Mutating a minibinder against a DUF4878 domain-containing protein

The target is a DUF4878 domain-containing protein from Pirellulaceae.

Target sequence: MWKIIGTLLSIGLGVAITYWEMVPQTHVPYDTWTMSEEEAYDVAEATLRYQFEQAEKIPQTKQKRWMVMTYGDLASAEFMTRFSDRKNLAIDYPENPKQAEQIALFVIERTKRIDDETMVVTASTVGADPKAVGPTLDDFVVVLTNGKWEVDPTRAVEP

Starting binder sequence: NEELEALKQFARFLESKIEKYDRRIDRLEKDKSSSMSPSEKEAKLESLRDGKNMLAPLKQSFRNQIREVERELAEQQ

Predicted structure:
């Protein structure tokens, strides 16, 4: 014997709890309520440009091939066209572990808006800093100045 | 040994990224309620598998280096 009325009430409550836990986890790691997709990738670009400038100062890293991930995925070809002005940038994907030794991976993990003109971008690297003792998550303060998002390296992220 | 620990941390970082791809692939394969067409679903699965497969050589490179360092340490005894 099946209790349809009790099942419907249980399903209603269970759906609310399950819906909260089952809200699509294909969401992007930035809050779409506080920023547009364009803004999220504009600040990702700004952060990568800053990181690339630092990486070019390191001969071992400059000589590597650079691979980029943004927000949980490999960066799209469209996004990577933003860097065509940097003619010294070679971005290739490794076919085997030996080629991978010559890869520096740059990862944009997530972005959080602080206010109308300030965002914090969390990023990490693999193989880009020869002094690194492990993959560190670094937070970058990205500020809107004259319509352009730019990293402000003088500002620290407060907890 | 600081070099060995650094290599292990990088390998764990990459493994974590690969595991996230695995979980996303698993969830998408099991999703029966999506409004995606079958071809859209398969294209997304292929993109996720491509991302996982591009990270796998990086992880293996660090694992190979770990094995090399461990072998060198064993030979010093």
């Amino acid at each position: 014997m099946w209790k349809i009325i009790g099942t419907l009430l249980s399903i209603g409550l269970g759906v609310a709890i399950t819906y909260w836990e089952m809200v699509p986890q294909t969401h992007v790691p930035y809050d779409t309520w506080t920023m547009s997709e364009e803004e999220a990738y504009d600040v990702a670009e700004a952060t990568l440009r800053y990181q690339f400038e630092q990486a070019e100062k390191i001969p071992q890293t400059k000589q590597k091939r650079w691979m980029v991930m943004t927000y949980g995925d490999l960066a799209s070809a469209e996004f990577m066209t933003r860097f065509s002005d940097r003619k010294n940038l070679a971005i290739d994907y490794p076919e085997n572990p030996k080629q991978a030794e010559q890869i520096a991976l740059f990862v944009i993990e997530r972005t959080k808006r602080i206010d109308d003109e300030t965002m914090v971008v969390t990023a990490s690297t693999v193989g880009a800093d020869p002094k690194a003792v492990g993959p560190t998550l670094d937070d970058f303060v990205v500020v809107l100045t004259n319509g352009k998002w730019e990293v402000d390296p003088t500002r620290a992220v407060e907890p | 040994n600081e070099e060995l620990e650094a290599l292990k941390q990088f390998a764990r970082f990459l493994e974590s990224k690969i595991e996230k791809y695995d979980r996303r692939i698993d969830r998408l394969e099991k999703d029966k309620s999506s409004s995606m067409s079958p071809s859209e679903k398969e294209a997304k699965l292929e993109s996720l598998r491509d991302g996982k497969n591009m990270l796998a050589p990086l992880k293996q490179s660090f694992r190979n280096q770990i094995r090399e360092v461990e072998r060198e340490l064993a030979e010093q005894q």

All structures and binding effects described here are computed predictions, not laboratory measurements.

Step 1. The best binder so far, initially the starting one, is our template. True or false: K17Y/R27I and the template are predicted to bind about equally? Prediction: false; the variant binds far worse. The model cannot place it reliably. K17, in the binder's first helix, forms a salt bridge with target E109 that uncharged tyrosine cannot keep. R27 has no lasting target contact, making position 17 the likelier cause.

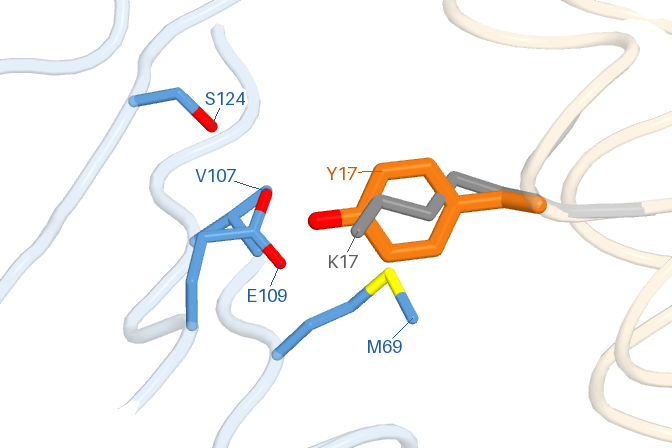
K17Y overlaid on the earlier pose near target M69, V107 and E109, with the old side chain gray, the new one orange and target residues blue. The close-ups each come from a single predicted structure, whose polar contacts are dashed; some don't hold up in repeat predictions, and the text doesn't count them.

Step 2. Which label fits F13A/K44R: beneficial, detrimental or neutral? Prediction: strongly detrimental. No dependable pose emerges. The ring of binder F13, in the first helix, covers target S124, V126 and P135, a surface too broad for alanine. K44R is a conservative change outside the interface, so the missing ring probably matters more.

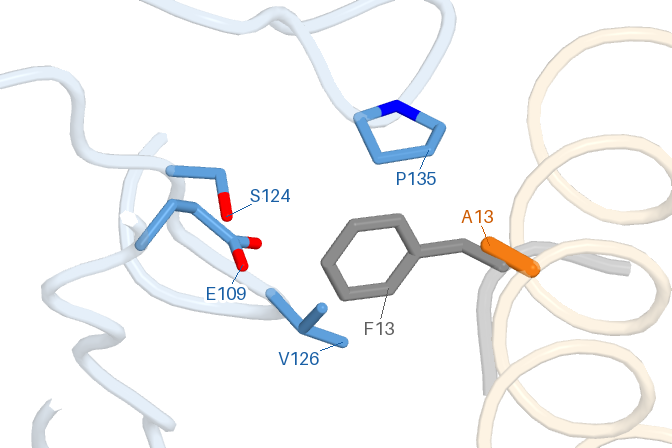
F13A overlaid on the earlier pose, with target S124, V126 and P135.

Step 3. Does L55A/P57R raise predicted binding? Prediction: it doesn't; it lowers it sharply. The variant's placement is uncertain. In the template's second helix, L55 rests against target M69, and P57 against target P94 and N96. Shrinking the leucine could leave a hydrophobic gap, and a long, charged arginine may fit poorly, but their effects cannot be separated.

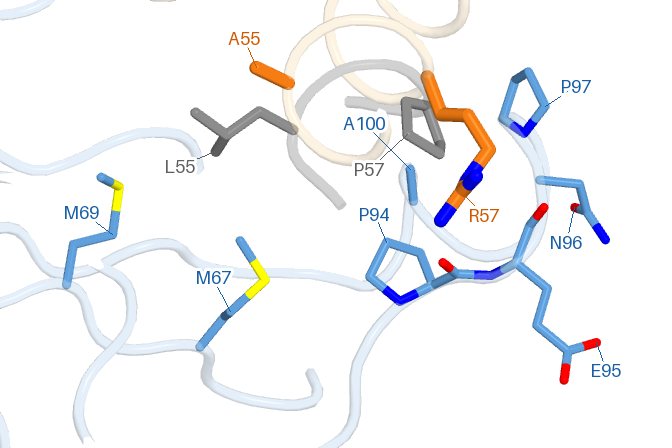
L55A/P57R overlaid on the earlier pose, with target M69, P94 and N96.

Step 4. L58E/S61F is predicted to bind better than the template: agree or disagree? Prediction: disagree; it binds far worse. The model finds no convincing arrangement. Binder L58 nestles among target P94, A100, I103 and L105, where burying a charged glutamate should be costly. Phenylalanine may also crowd target P97, which the small S61 touches.

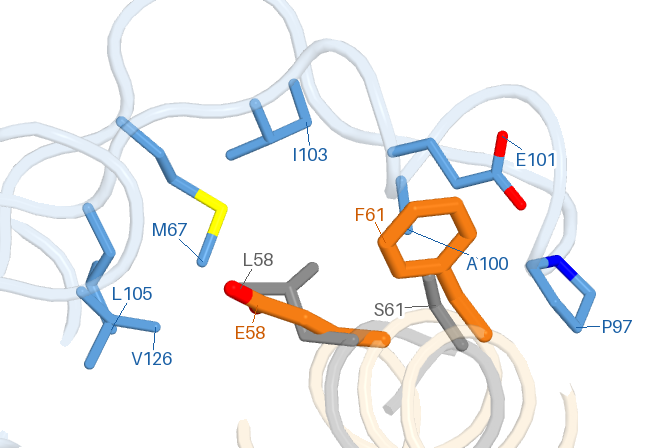
L58E/S61F overlaid on the earlier pose, with target P97, A100, I103 and L105.

Step 5. True or false: R12Q/S47H and the template are predicted to bind about equally? Prediction: false; the variant binds better. Binder position 12 makes no regular target contact before or after. In the second helix, H47 just reaches target D73 and L74, which serine did not. A polar ring could suit that acidic spot, though so faint a contact explains little. Both mutations enter the template.

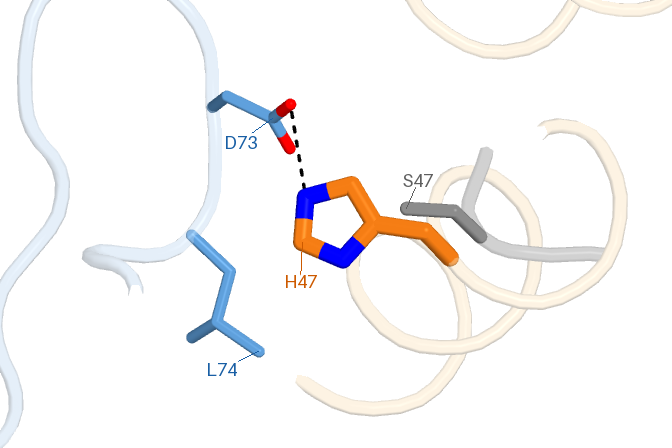
S47H beside target D73 and L74.

Step 6. Is M54F/L58Y beneficial, detrimental or neutral? Prediction: detrimental, by a wide margin. Binder M54 lies against target M67, M69, L74 and Y93; F54 trades M69 for P94. Y58 gives up target P94, reaches V126 and hydrogen-bonds to the I103 backbone, while binder L14 loses V126. Despite the new bond, these rigid rings may fit less well than the aliphatic chains they replace.

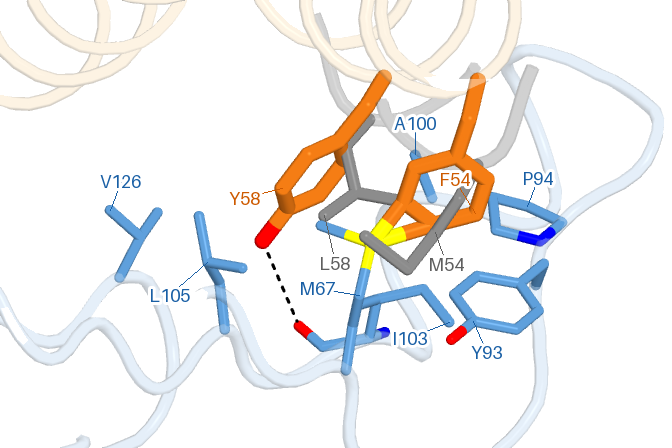
M54F/L58Y among target M67, Y93, P94, I103 and V126.

Step 7. Does R24K/Q60E raise predicted binding? Prediction: it doesn't; binding is flat. In the first helix, K24 keeps arginine's hydrogen bond to the backbone of target G72 but drops the salt bridge to D73. Binder E60 touches target P97 as glutamine did, and binder L58 loses target P94. The salt bridge appears dispensable here. The template stays.

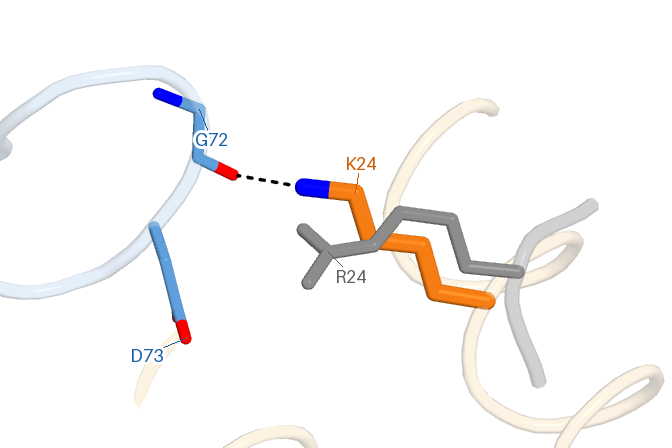
R24K beside target G72 and D73.

Step 8. E5L/G51T is predicted to outperform the template: agree or disagree? Prediction: disagree; it binds much worse. Its position on the target is unresolved. Binder E5 has no consistent target contact, whereas G51, in the second helix, grazes target L74. Glycine lets a helix approach closely, and a branched threonine may not have room.

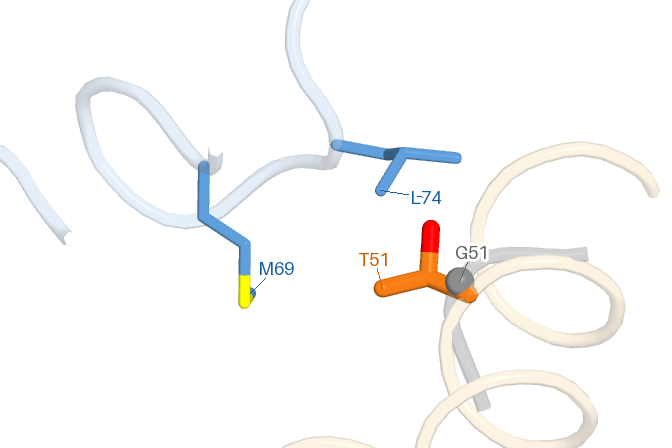
G51T with target M69 and L74.

Step 9. True or false: R27A/M54F and the template are predicted to bind about equally? Prediction: false; the variant binds worse. Binder position 27 stays clear of the target. F54 keeps target M67 but exchanges M69, L74 and Y93 for P94 and I103. Binder P57 loses target N96, and binder L58 loses target P94, suggesting that the ring disturbs its neighbors. The predicted drop is milder than in step 6, so L58Y probably added harm there.

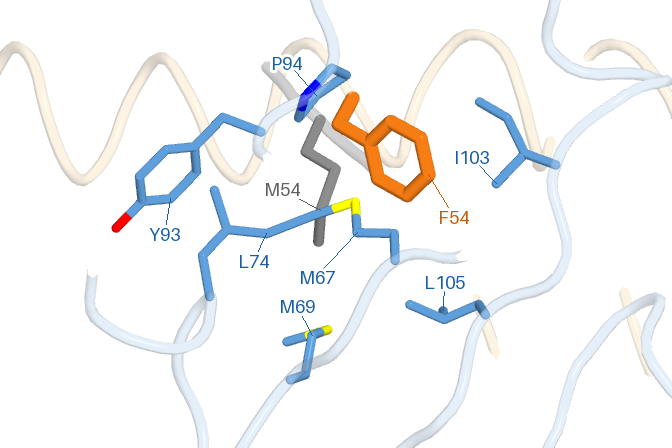
M54F among target M67, M69, L74, Y93, P94 and I103.

Step 10. Would you label S35A/G51T beneficial, detrimental or neutral? Prediction: heavily detrimental. The model cannot settle on a pose. Binder S35 sits in a loop outside the interface, while G51 lies close to target L74. Seeing G51T fare badly with a different partner mutation strengthens the inference that this spot has little spare room.

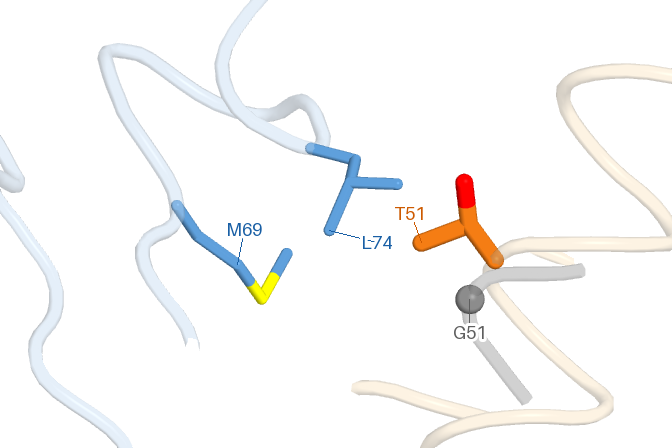
G51T, from the S35A/G51T variant, with target M69 and L74.

Step 11. Does R24E/L55H raise predicted binding? Prediction: it doesn't; it lowers it greatly. No trustworthy complex results. Unlike arginine or lysine, binder E24 cannot donate a side-chain hydrogen bond to target G72, and it may repel target D73. Histidine, meanwhile, is a polar substitute for the leucine against target M69. Either could be responsible.

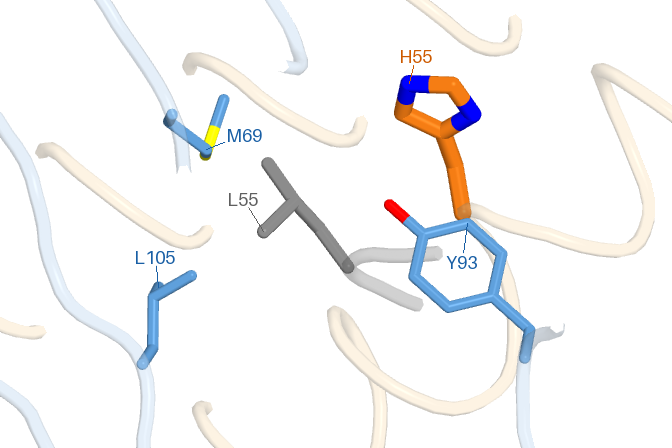
L55H with target M69, Y93 and L105.

Step 12. Q9V/S61L is predicted to bind better than the template: agree or disagree? Prediction: disagree; it binds far worse. In the first helix, V9 loses glutamine's contact with target P135. L61 keeps target P97 and adds E101. Binder F10 gains target V133, but binder L14 and L58 lose target V126 and P94, respectively. As in step 4, bulk at position 61 may hinder close seating, though valine's poor helix propensity could contribute.

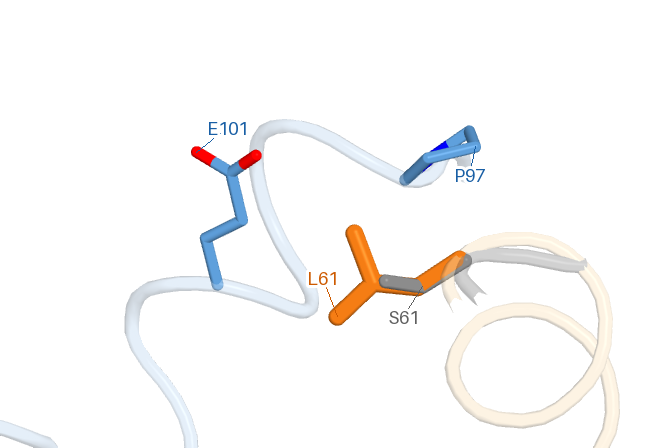
S61L beside target P97 and E101, with the old binder overlaid on the new pose.

Step 13. True or false: K17Y/N53F and the template are predicted to bind about equally? Prediction: false; the variant binds much worse. Binder Y17 leans on target M69 and hydrogen-bonds to E109, replacing lysine's salt bridge. Position 53, in the second helix, only skims target Y93 with either side chain. Together with step 1, this suggests that a neutral hydrogen bond is a poor replacement for the charge pair.

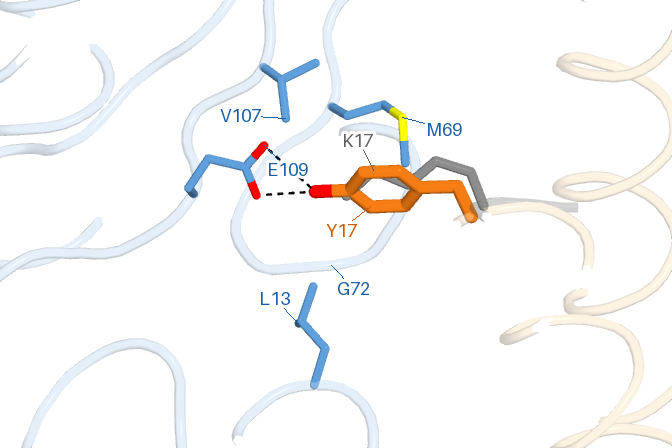
K17Y near target M69, V107 and E109.

Step 14. Which label suits F10L/L14V: beneficial, detrimental or neutral? Prediction: neutral. In the first helix, L10 retains phenylalanine's contacts with target V126, G134 and P135, while the shorter V14 no longer reaches V126. Binder F13 gains target V107, and binder Q9 loses target P135. Neither the ring at 10 nor the contact from 14 seems essential. The template is unchanged.

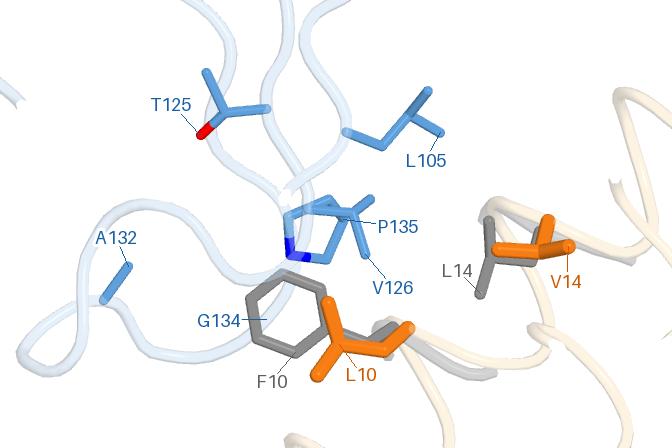
F10L/L14V near target V126, G134 and P135.

Step 15. Does A6F/Q60G raise predicted binding? Prediction: it doesn't; it falls steeply. The binder shifts, with F6 meeting target G127 instead of alanine's partner V133, and G60 losing target P97. Binder F10 leaves target G134 and P135 and, along with binder F13, meets target L105. The large ring may push the first helix out of place, while glycine could weaken the second.

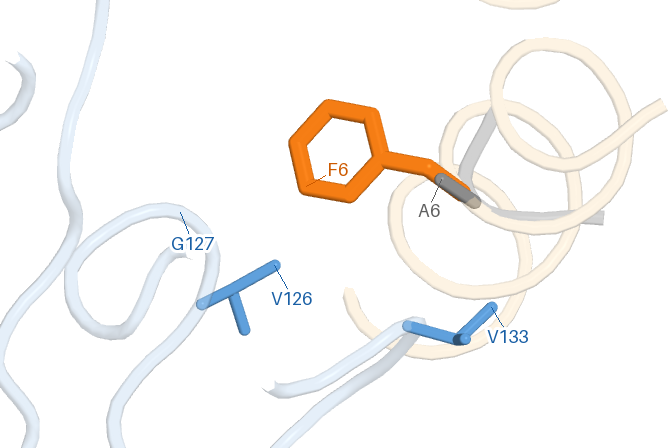
A6F near target V126, G127 and V133, with the old binder overlaid on the new pose.

Step 16. A6S/F10N is predicted to outperform the template: agree or disagree? Prediction: agree, it binds better. Binder S6 keeps target V133 and adds a hydrogen bond to the G134 backbone. N10 retains target V126 and G134 but not P135. Binder E2 and F13 gain target V133 and V107, respectively, while binder Q9 and L14 lose target P135 and V126. Compact polar side chains plausibly suit this loop's backbone, though neither mutation is tested alone. Both are carried forward.

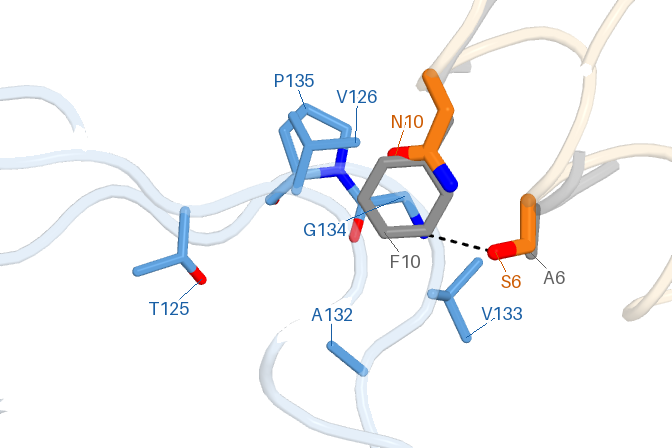
A6S/F10N beside target V126, V133, G134 and P135.

Step 17. True or false: E2Q/M54K and the template are predicted to bind about equally? Prediction: false; the variant binds better. Binder Q2 touches target V133 as glutamate did, and K54 lies along target L74 and Y93 as methionine does in this template. The contacts do not explain the gain. One possibility is that the added positive charge suits this acidic target, with lysine preserving the flexibility that phenylalanine lacks. This variant becomes the template.

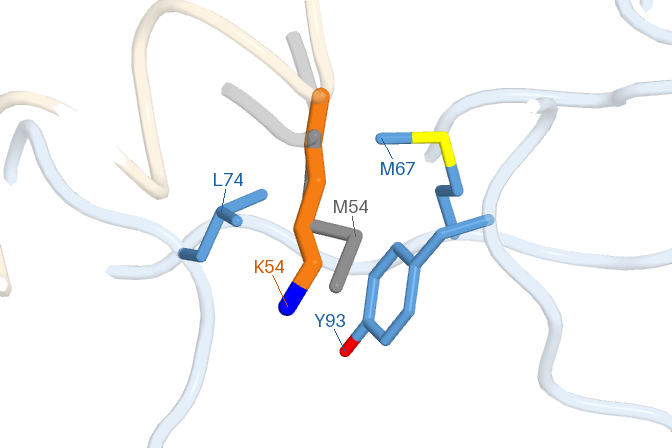
M54K with target M67, L74 and Y93.

Step 18. Is E5L/F62Y beneficial, detrimental or neutral? Prediction: neutral. Binder L5 makes fuller contact with target V133 than glutamate did, while binder Q9 loses target G134. In the second helix, Y62 meets target V126 just as phenylalanine does, so the hydroxyl seems tolerated. That E5L is also tolerated points further toward G51T in step 8. Neither mutation is kept.

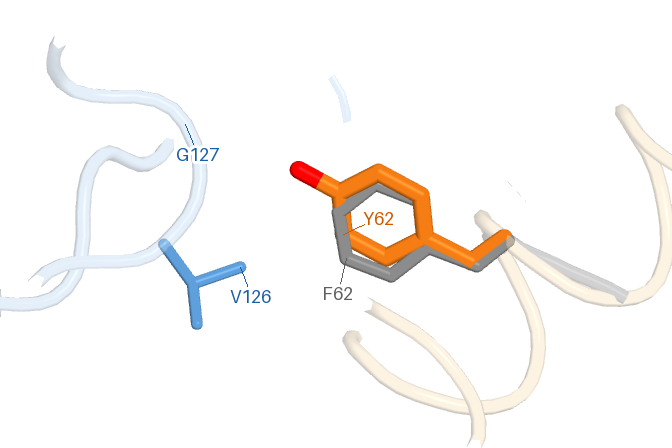
F62Y near target V126 and G127, with the old binder overlaid on the new pose.

Step 19. Does Q9L/P57I raise predicted binding? Prediction: it doesn't; binding stays about level. Binder L9 adds target V133 to its contact with G134. I57 keeps target P94 and N96 and adds E95 and P97. These extra contacts may lie too near the interface edge to bury much surface. Proline is evidently replaceable, so step 3 more likely reflects the arginine or L55A. The template stays.

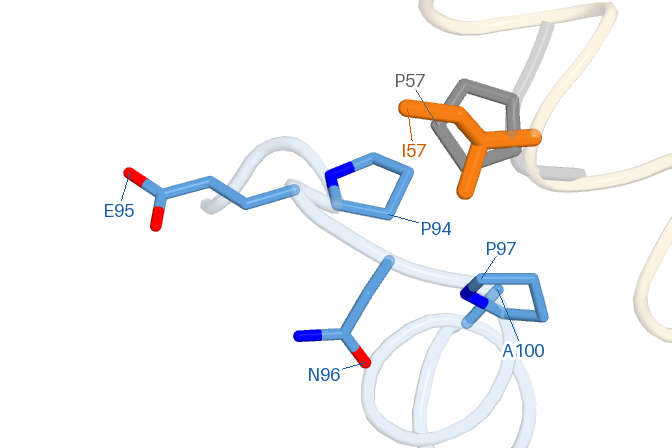
P57I beside target P94, E95, N96 and P97.

The best design is the template from step 17, carrying E2Q/A6S/F10N/R12Q/S47H/M54K. It is predicted to bind far better than the starting binder, and the model is confident in its interface.

Final binder sequence: NQELESLKQNAQFLESKIEKYDRRIDRLEKDKSSSMSPSEKEAKLEHLRDGKNKLAPLKQSFRNQIREVERELAEQQ

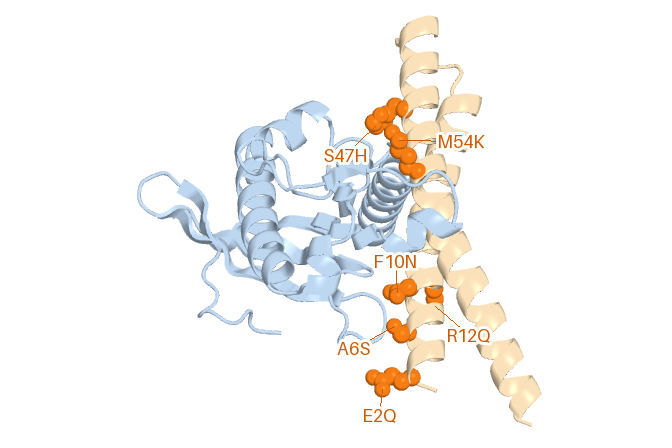
The final complex, with the target pale blue, the binder pale orange and side chains that differ from the start as orange spheres.

What does this target want? Remembering that mutations always came in pairs, the predictions favor a hydrophobic center. Binder F13 supplies a broad ring against target V107, S124, V126 and P135. Binder L55 covers target M69, and binder L58 fits among target M67, P94, A100, I103 and L105. Either phenylalanine or tyrosine at 62 serves target V126.

Around that center, the predictions favor polar partners: binder K17 for target E109, arginine or lysine at 24 for the target G72 backbone, and binder H47, which in the final model hydrogen-bonds to target D73, as does binder Y21. They favor compact, polar S6 and N10 against the target loop around G134, and a flexible chain such as lysine at 54 along target L74 and Y93. Binder positions 51 and 61 seem best kept small, with S61 hydrogen-bonding to the target P97 backbone.

The predictions argue against shrinking F13 or L55, putting polar or charged groups at 55 or 58, removing the positive charge at 17 or reversing it at 24, and adding bulk at 6, 51, 54, 58 or 61. Extra hydrophobic contact at 5, 9 and 57 brings no predicted gain.